# Substitutions in a minibinder against a DUF5655 domain-containing protein

The target is a bacterial DUF5655 domain-containing protein; the sequence used may represent a single domain.

Target sequence: MAGRECYHCKQWVEEGEAHDCWTTTEAALTADLSEDLQDAWERLRETAASFGEQRIYASHKSIMFSRKSCYFFVRPKKSFLEVCVFLGRALKAPQVRRIDRASKSKLVHIIRIRHRDEVEAPITDWLQEAYELSNVLATNADTKRAATKPKLRPKKKRSAKAAQRPTTRKVKRR

The site lies mainly on β-strands, where the target's Met64, Phe73, Phe86, Val108 and Ile110 form a nonpolar surface. Around it are the basic Arg75, Lys77 and Lys106, a loop bearing Ser69 and Cys70, and loops presenting Asp20, Trp22 and His60. The binder is a 76-residue helical protein that meets this site chiefly through its second helix.

Starting binder sequence: SEEEIRELRRVVRRMKREIRRLAKKYAAAGLVDYEDVYPGIFFYVERLNMAESRREVERILREFRRYLEEKEREAQ

Structure prediction before any mutation:
């Protein structure tokens, strides 16, 4: 008898039935957090938002932080925030509960946060590292900041052969 | 029975590998960015771990295929 159509995905959902809807809201996912977890979430969100331009959106049971693609996501749980960070290297630190390979170039690190005081270095440094990495397309990206700049479009268009001389920049305009 | 439980666990392990493989295939084909799909994979793997019947496993797999299709559509 009881049931409703999900506003986001338009599927009929019976009361008590698990619902697999990837369109959801941040508010919905955080509505039932304890006071401590709400404080932690707010600090985490503010910290990540300060890194720069990005899209923060909810999908399924996750809140996604994305530049070109997702650089970390958070799954709010009853007793902790599950923070999952994509990095190009394996971390060796006590905060990391598990590391899974996500793609050929990235590993996802699973961290649990239970209190706002845990939203600090080194976790926040790792989030920033992930943010910086997420802007670099899968080219010859260098994961160190300050790396030599000229990664320079290593593969820009076709190789401007010879002819040029000195500055090859203009090539692009034509 | 215990044998039925062991068989279900074997099916679940195989399906967990299958959904990861399918997602990677989509990413390799350029249809999605893997990082945008991975959080959903995490969710479906957890549901598979809790599945209590083959019927549930089959339903979860159908939902996952639909999820990938929607992610592909969003990426277009």
């Amino acid at each position: 008898m009881a049931g409703r159509e999900c506003y986001h995905c338009k599927q009929w959902v019976e009361e008590g039935e698990a619902h697999d809807c990837w369109t959801t809201t941040e508010a919905a996912l955080t509505a039932d957090l304890s006071e401590d977890l709400q404080d932690a979430w707010e600090r985490l969100r503010e910290t990540a938002a300060s890194f720069g331009e990005q899209r923060i959106y909810a999908s399924h049971k996750s809140i996604m932080f994305s530049r070109k693609s997702c650089y970390f996501f958070v799954r709010p749980k009853k007793s902790f925030l599950e923070v999952c960070v994509f990095l190009g290297r394996a971390l060796k630190a006590p905060q990391v509960r598990r590391i899974d390979r996500a793609s050929k170039s990235k590993l996802v690190h699973i961290i649990r946060i239970r209190h706002r005081d845990e939203v600090e270095a080194p976790i926040t440094d790792w989030l920033q590292e992930a943010y910086e990495l997420s802007n670099v397309l899968a080219t010859n990206a260098d994961t160190k900041r300050a790396a030599t700049k000229p990664k320079l479009r290593p593969k820009k268009k076709r190789s401007a052969k010879a002819a040029q001389r000195p500055t090859t920049r203009k090539v692009k305009r034509r | 029975s215990e044998e039925e439980i062991r068989e279900l666990r074997r099916v679940v392990r195989r399906m967990k590998r299958e959904i990861r493989r399918l997602a990677k295939k989509y990413a390799a084909a350029g249809l999605v960015d893997y990082e945008d799909v991975y959080p959903g994979i995490f969710f479906y793997v957890e549901r598979l771990n809790m599945a209590e019947s083959r019927r549930e496993v089959e339903r979860i797999l159908r939902e996952f295929r639909r999820y990938l299709e929607e992610k592909e559509r969003e990426a277009q």

All structures and effects described here are predictions from a structural model and have not been verified by experiment. Each trial is compared with the template, the best design up to that point.

## Glu35Met/Pro39Ala

Scoring Glu35Met/Pro39Ala suggests poorer predicted binding to the target. In the template, both residues lie in binder helix 2. Glu35 rests against the target's Cys70 and Phe86 and forms a salt bridge with its Lys106, while Pro39 contacts its Met64 and Phe73. The variant has no reliable pose. Methionine removes a charge and alanine reduces nonpolar surface, but their effects cannot be separated. The template is kept.

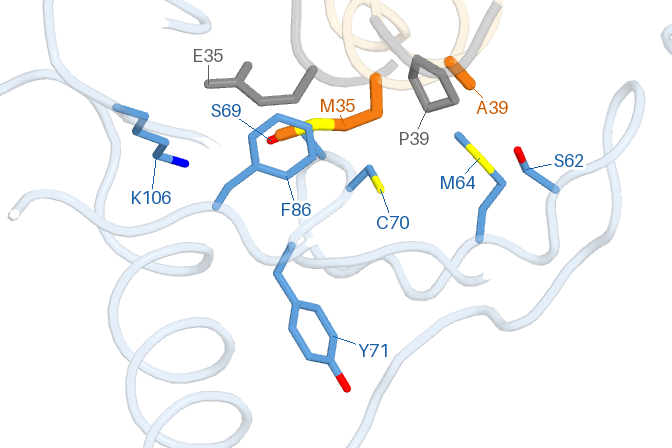
Glu35Met/Pro39Ala overlaid on the template pose near target Met64, Cys70, Phe86 and Lys106, with old side chains gray, new ones orange and target residues blue. These views use one predicted model apiece and draw its polar contacts as dashes; some don't hold up in repeat predictions, and the text doesn't count them.

## Lys24Arg/Glu63Ser

Lys24Arg/Glu63Ser improves predicted affinity. Neither lysine nor arginine at position 24, in helix 1, makes a persistent target contact here. In helix 3, Glu63 also makes none, whereas Ser63 touches and hydrogen-bonds to the target's Asp20. The pose shifts, and binder Tyr67 loses contact with target Trp22. A neutral hydroxyl plausibly suits Asp20 better than another carboxylate, although neither substitution is tested alone. Both enter the template.

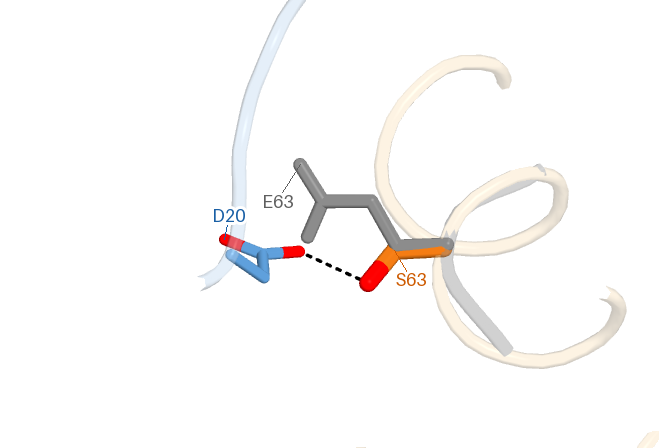
Glu63Ser beside target Asp20, with the previous binder overlaid on the new pose.

## Asp36Ala

Asp36Ala is predicted to make the binder bind much worse. Asp36, in helix 2, lies against the target's Ser69 and hydrogen-bonds to the backbone of its Cys70. With alanine, the model cannot place the binder with confidence. A methyl group cannot supply that bond, which probably helps anchor the helix to the target loop. The substitution is discarded.

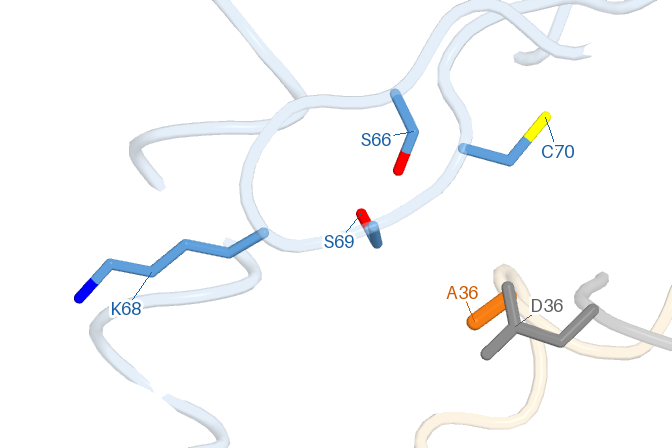
Asp36Ala beside target Ser66, Lys68, Ser69 and Cys70.

## Glu46Trp

The Glu46Trp variant is predicted to bind less avidly than the template. Glu46, further along helix 2, forms salt bridges with the target's Arg75 and Lys77. Tryptophan finds no lasting contact, and the pose moves. This basic patch appears better served by a carboxylate than by a bulky neutral ring, and Glu46 stays.

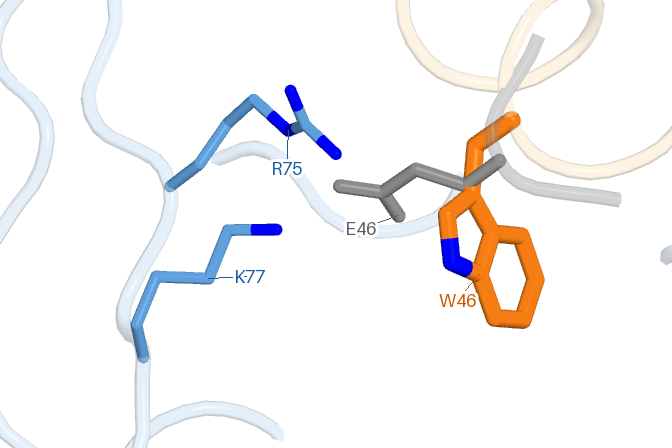
Glu46Trp beside target Arg75 and Lys77.

## Glu35Ile

Glu35Ile is strongly unfavorable for predicted binding. In the current template, Glu35 hydrogen-bonds to the target's Ser103 as well as contacting its Cys70 and Phe86 and pairing with its Lys106. The isoleucine variant yields no dependable pose. Its branched hydrocarbon side chain cannot form hydrogen bonds, suggesting that nonpolar contact alone is insufficient here. The template is unchanged.

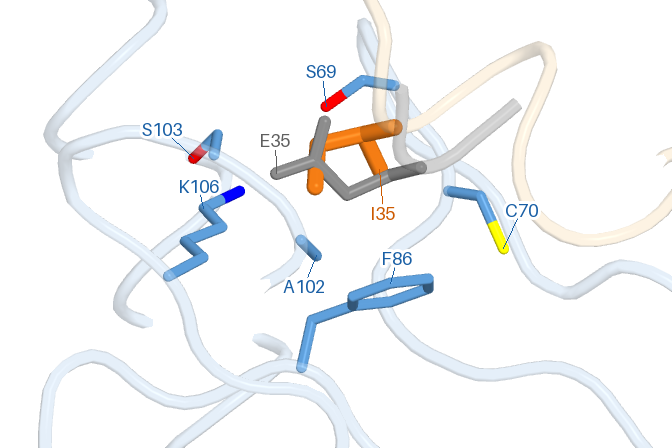
Glu35Ile among target Cys70, Phe86, Ser103 and Lys106.

## Asp36Pro/Phe43Tyr

With Asp36Pro/Phe43Tyr, modelled affinity falls sharply. In the template, Asp36 contacts the target's Ser69–Cys70 loop, and Phe43, also in helix 2, rests against its His60 and Lys61. The variant's placement is uncertain. Like alanine, proline lacks the side-chain hydrogen bond to Cys70, and it may also distort the helix. That could account for the result, leaving the effect of the tyrosine hydroxyl unknown. Neither substitution is retained.

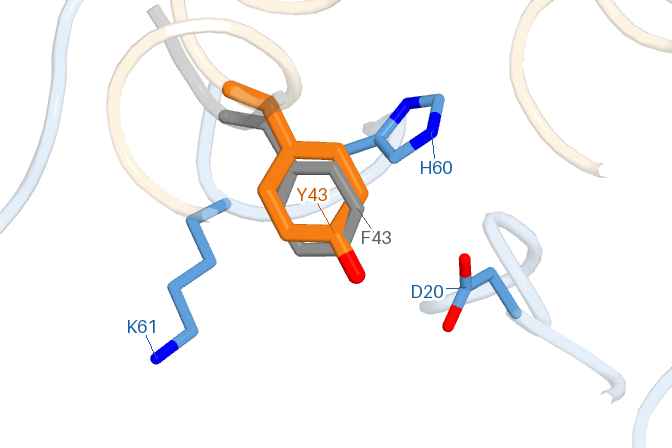
Phe43Tyr near target Asp20, His60 and Lys61, with the variant overlaid on the template pose.

## Glu35Ser

Scoring Glu35Ser suggests that predicted binding is essentially unchanged. Serine gives up the salt bridge to target Lys106 and the hydrogen bond to target Ser103. In a shifted pose, it instead hydrogen-bonds to the target's Ser69, Lys106 and Cys70 backbone, while still touching Phe86. These bonds seem to compensate, so a negative charge is not essential at this position. With no clear gain, Glu35 remains.

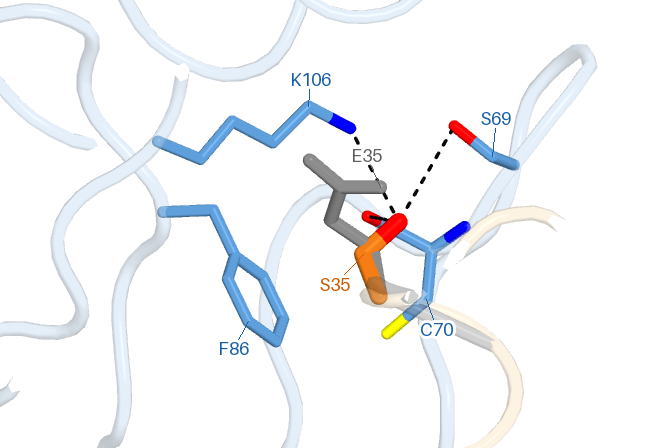
Glu35Ser among target Ser69, Cys70, Phe86 and Lys106, with the previous binder overlaid on the new pose.

## Gly40Ala

Gly40Ala raises predicted affinity. Gly40, within helix 2, has no consistent target contact, while alanine just grazes the target's His60. Binder Tyr67 also regains its contact with target Trp22. Because the new contact at position 40 is so light, the benefit may come partly from alanine's greater helix propensity, which could steady the main binding helix. Ala40 is carried forward.

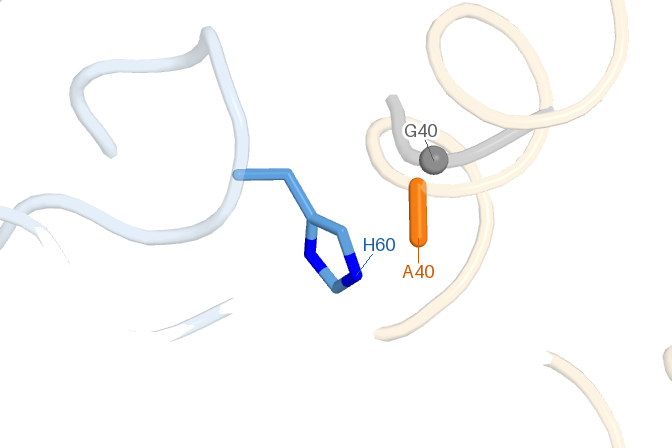
Gly40Ala beside target His60.

## Tyr38Leu

Tyr38Leu is expected to make the binder bind better. Tyr38, in helix 2, contacts the target's Phe73, Phe86, Ala102 and Val108 and hydrogen-bonds to its Asp100. Leucine keeps only Phe73, Phe86 and Val108, and binder Arg66 loses contact with target Trp22. The contacts alone therefore do not explain the gain. One possibility is that a smaller aliphatic side chain fits this nonpolar surface more comfortably, with no hydroxyl to desolvate. Leu38 joins the template.

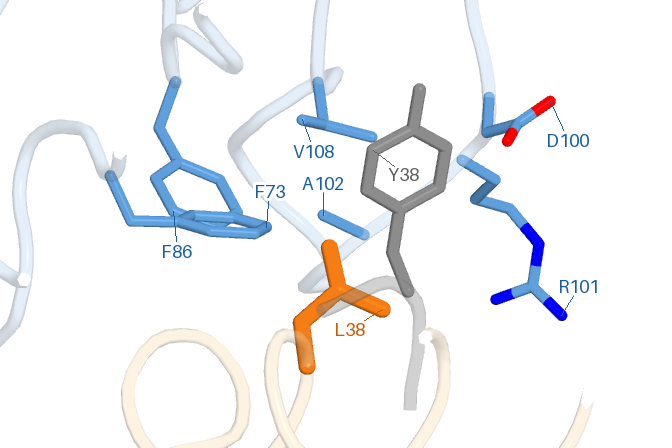
Tyr38Leu near target Phe73, Phe86, Asp100, Ala102 and Val108.

## Glu35Asp/Phe42Met

The Glu35Asp/Phe42Met variant is predicted to bind far less avidly than the template. Asp35 keeps the contact with target Phe86 and the salt bridge to target Lys106, but loses the target's Cys70 and Ser103. In the same helix, Phe42 lies against the target's Phe73, Arg75 and Ile110, whereas methionine reaches only Phe73. The pose shifts, separating binder Asp33 from target Ser69 and binder Leu38 from target Phe73. Either substitution could loosen the fit, and both are discarded.

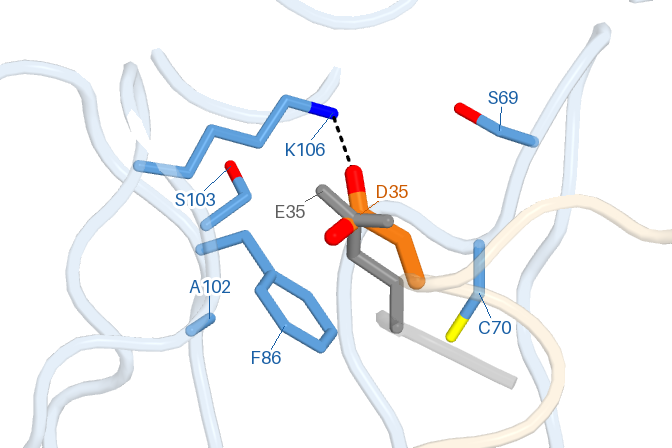
Glu35Asp among target Cys70, Phe86, Ser103 and Lys106.

## Glu35Asp

Glu35Asp alone is strongly unfavorable in the model, and no well-defined pose emerges. It could thus explain the preceding loss without Phe42Met. Aspartate preserves the charge but is a methylene shorter, which may misplace the carboxylate relative to the target's Ser103 and Lys106. Since the still shorter serine is tolerated, the requirement seems to be suitable hydrogen-bond geometry rather than length or charge alone. Glu35 is kept.

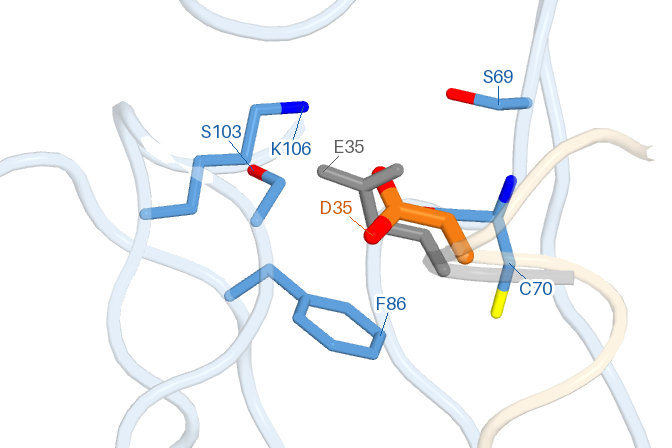
Glu35Asp near target Cys70, Phe86, Ser103 and Lys106, with the variant overlaid on the template pose.

## Asp33Asn

Where Asp33Asn is made, predicted affinity is preserved. Both side chains, in the loop before helix 2, touch the target's Ser69, so the charge appears dispensable. A salt bridge forms elsewhere between binder Arg55 and target Glu17, without evident net benefit. The template retains Asp33.

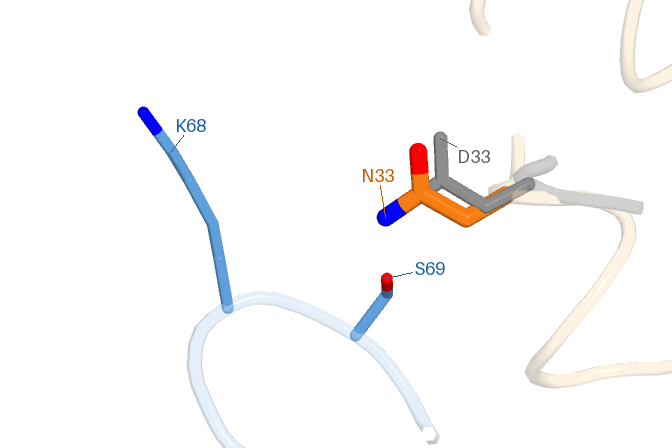
Asp33Asn beside target Lys68 and Ser69.

## Pro39Phe

Scoring Pro39Phe suggests much poorer predicted binding. Proline sits against the target's Met64 and Phe73, while the phenylalanine variant cannot be reliably positioned. The large ring probably overfills a space suited to a compact residue. Alanine at this position was tried only alongside Glu35Met, so whether proline itself is required remains open. Pro39 stays.

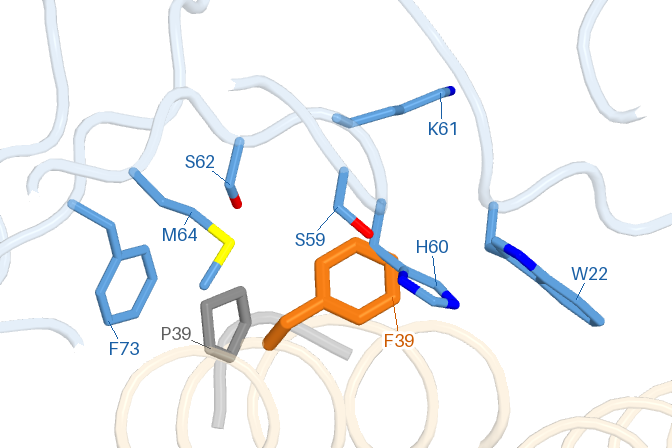
Pro39Phe near target His60, Ser62, Met64 and Phe73, with the variant overlaid on the template pose.

## Arg24Asp

Arg24Asp leaves predicted affinity about as it is. In the current template, Arg24 hydrogen-bonds to the backbone of target Ala102 but lies near the like-charged target Arg101. Aspartate makes no stable contact, even with that arginine. Loss of the bond and relief of repulsion may cancel, or both may matter little. The substitution is not adopted.

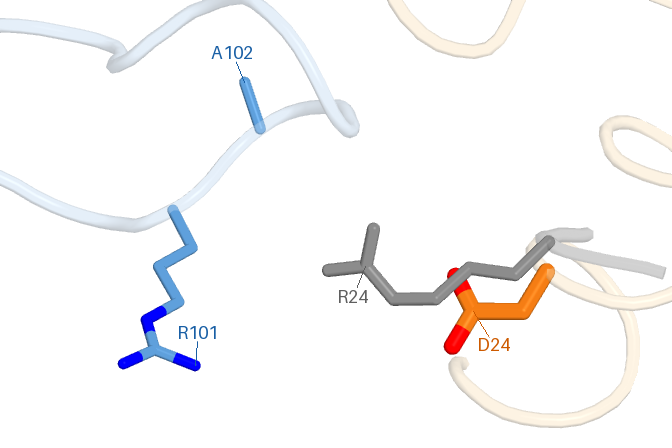
Arg24Asp near target Arg101 and Ala102.

## Arg24Gln

Arg24Gln is predicted to make the binder bind no differently. Neutral glutamine likewise gives up the bond to target Ala102 and the proximity to target Arg101. Similar outcomes for positive, negative and neutral side chains suggest that position 24 is peripheral. Arg24 remains.

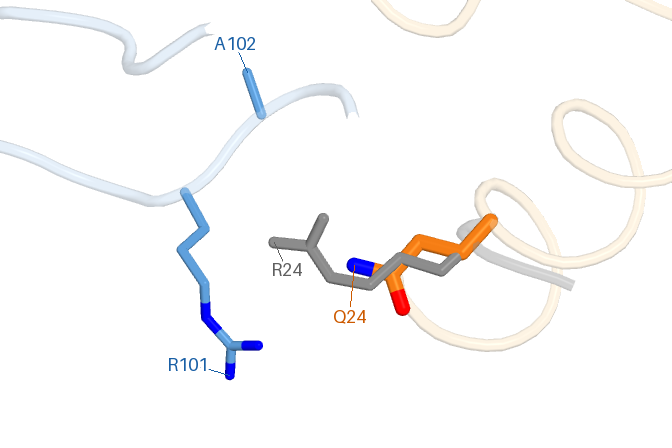
Arg24Gln near target Arg101 and Ala102.

## Final design and interface preferences

The best design carries Lys24Arg/Tyr38Leu/Gly40Ala/Glu63Ser. It has a confidently modelled interface and is predicted to bind far better than the starting binder.

Final binder sequence: SEEEIRELRRVVRRMKREIRRLARKYAAAGLVDYEDVLPAIFFYVERLNMAESRREVERILRSFRRYLEEKEREAQ

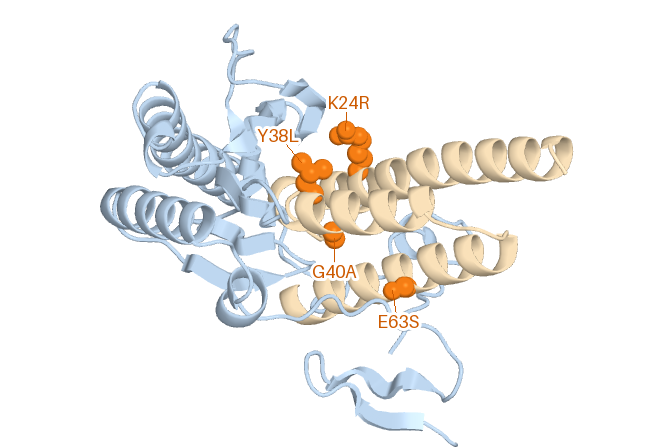
The final complex, with the target pale blue, the binder pale orange and side chains that differ from the start as orange spheres.

The predictions favor an interface carried by binder helix 2, with a nonpolar center between polar anchors. At the center, they favor leucine over tyrosine at 38 against the target's Phe73, Phe86 and Val108, compact proline at 39 against its Met64 and Phe73, and alanine over glycine at 40. Binder Phe42 and Phe43 extend this surface toward the target's Ile110 and His60, though neither is tested alone.

At one end, the model favors glutamate or serine at binder position 35 for hydrogen bonding around target Lys106, and Asp36 for the target's Cys70 backbone. At the other, it favors Glu46 facing the target's Arg75 and Lys77. Binder Ser63 may help near target Asp20, but it is never isolated and its bond does not persist in the final model. Binder positions 24 and 33 tolerate the polar alternatives tried.

The predictions argue against isoleucine or aspartate at 35, loss of the carboxylate at 36, a large aromatic ring at 39, and tryptophan in place of the acid at 46.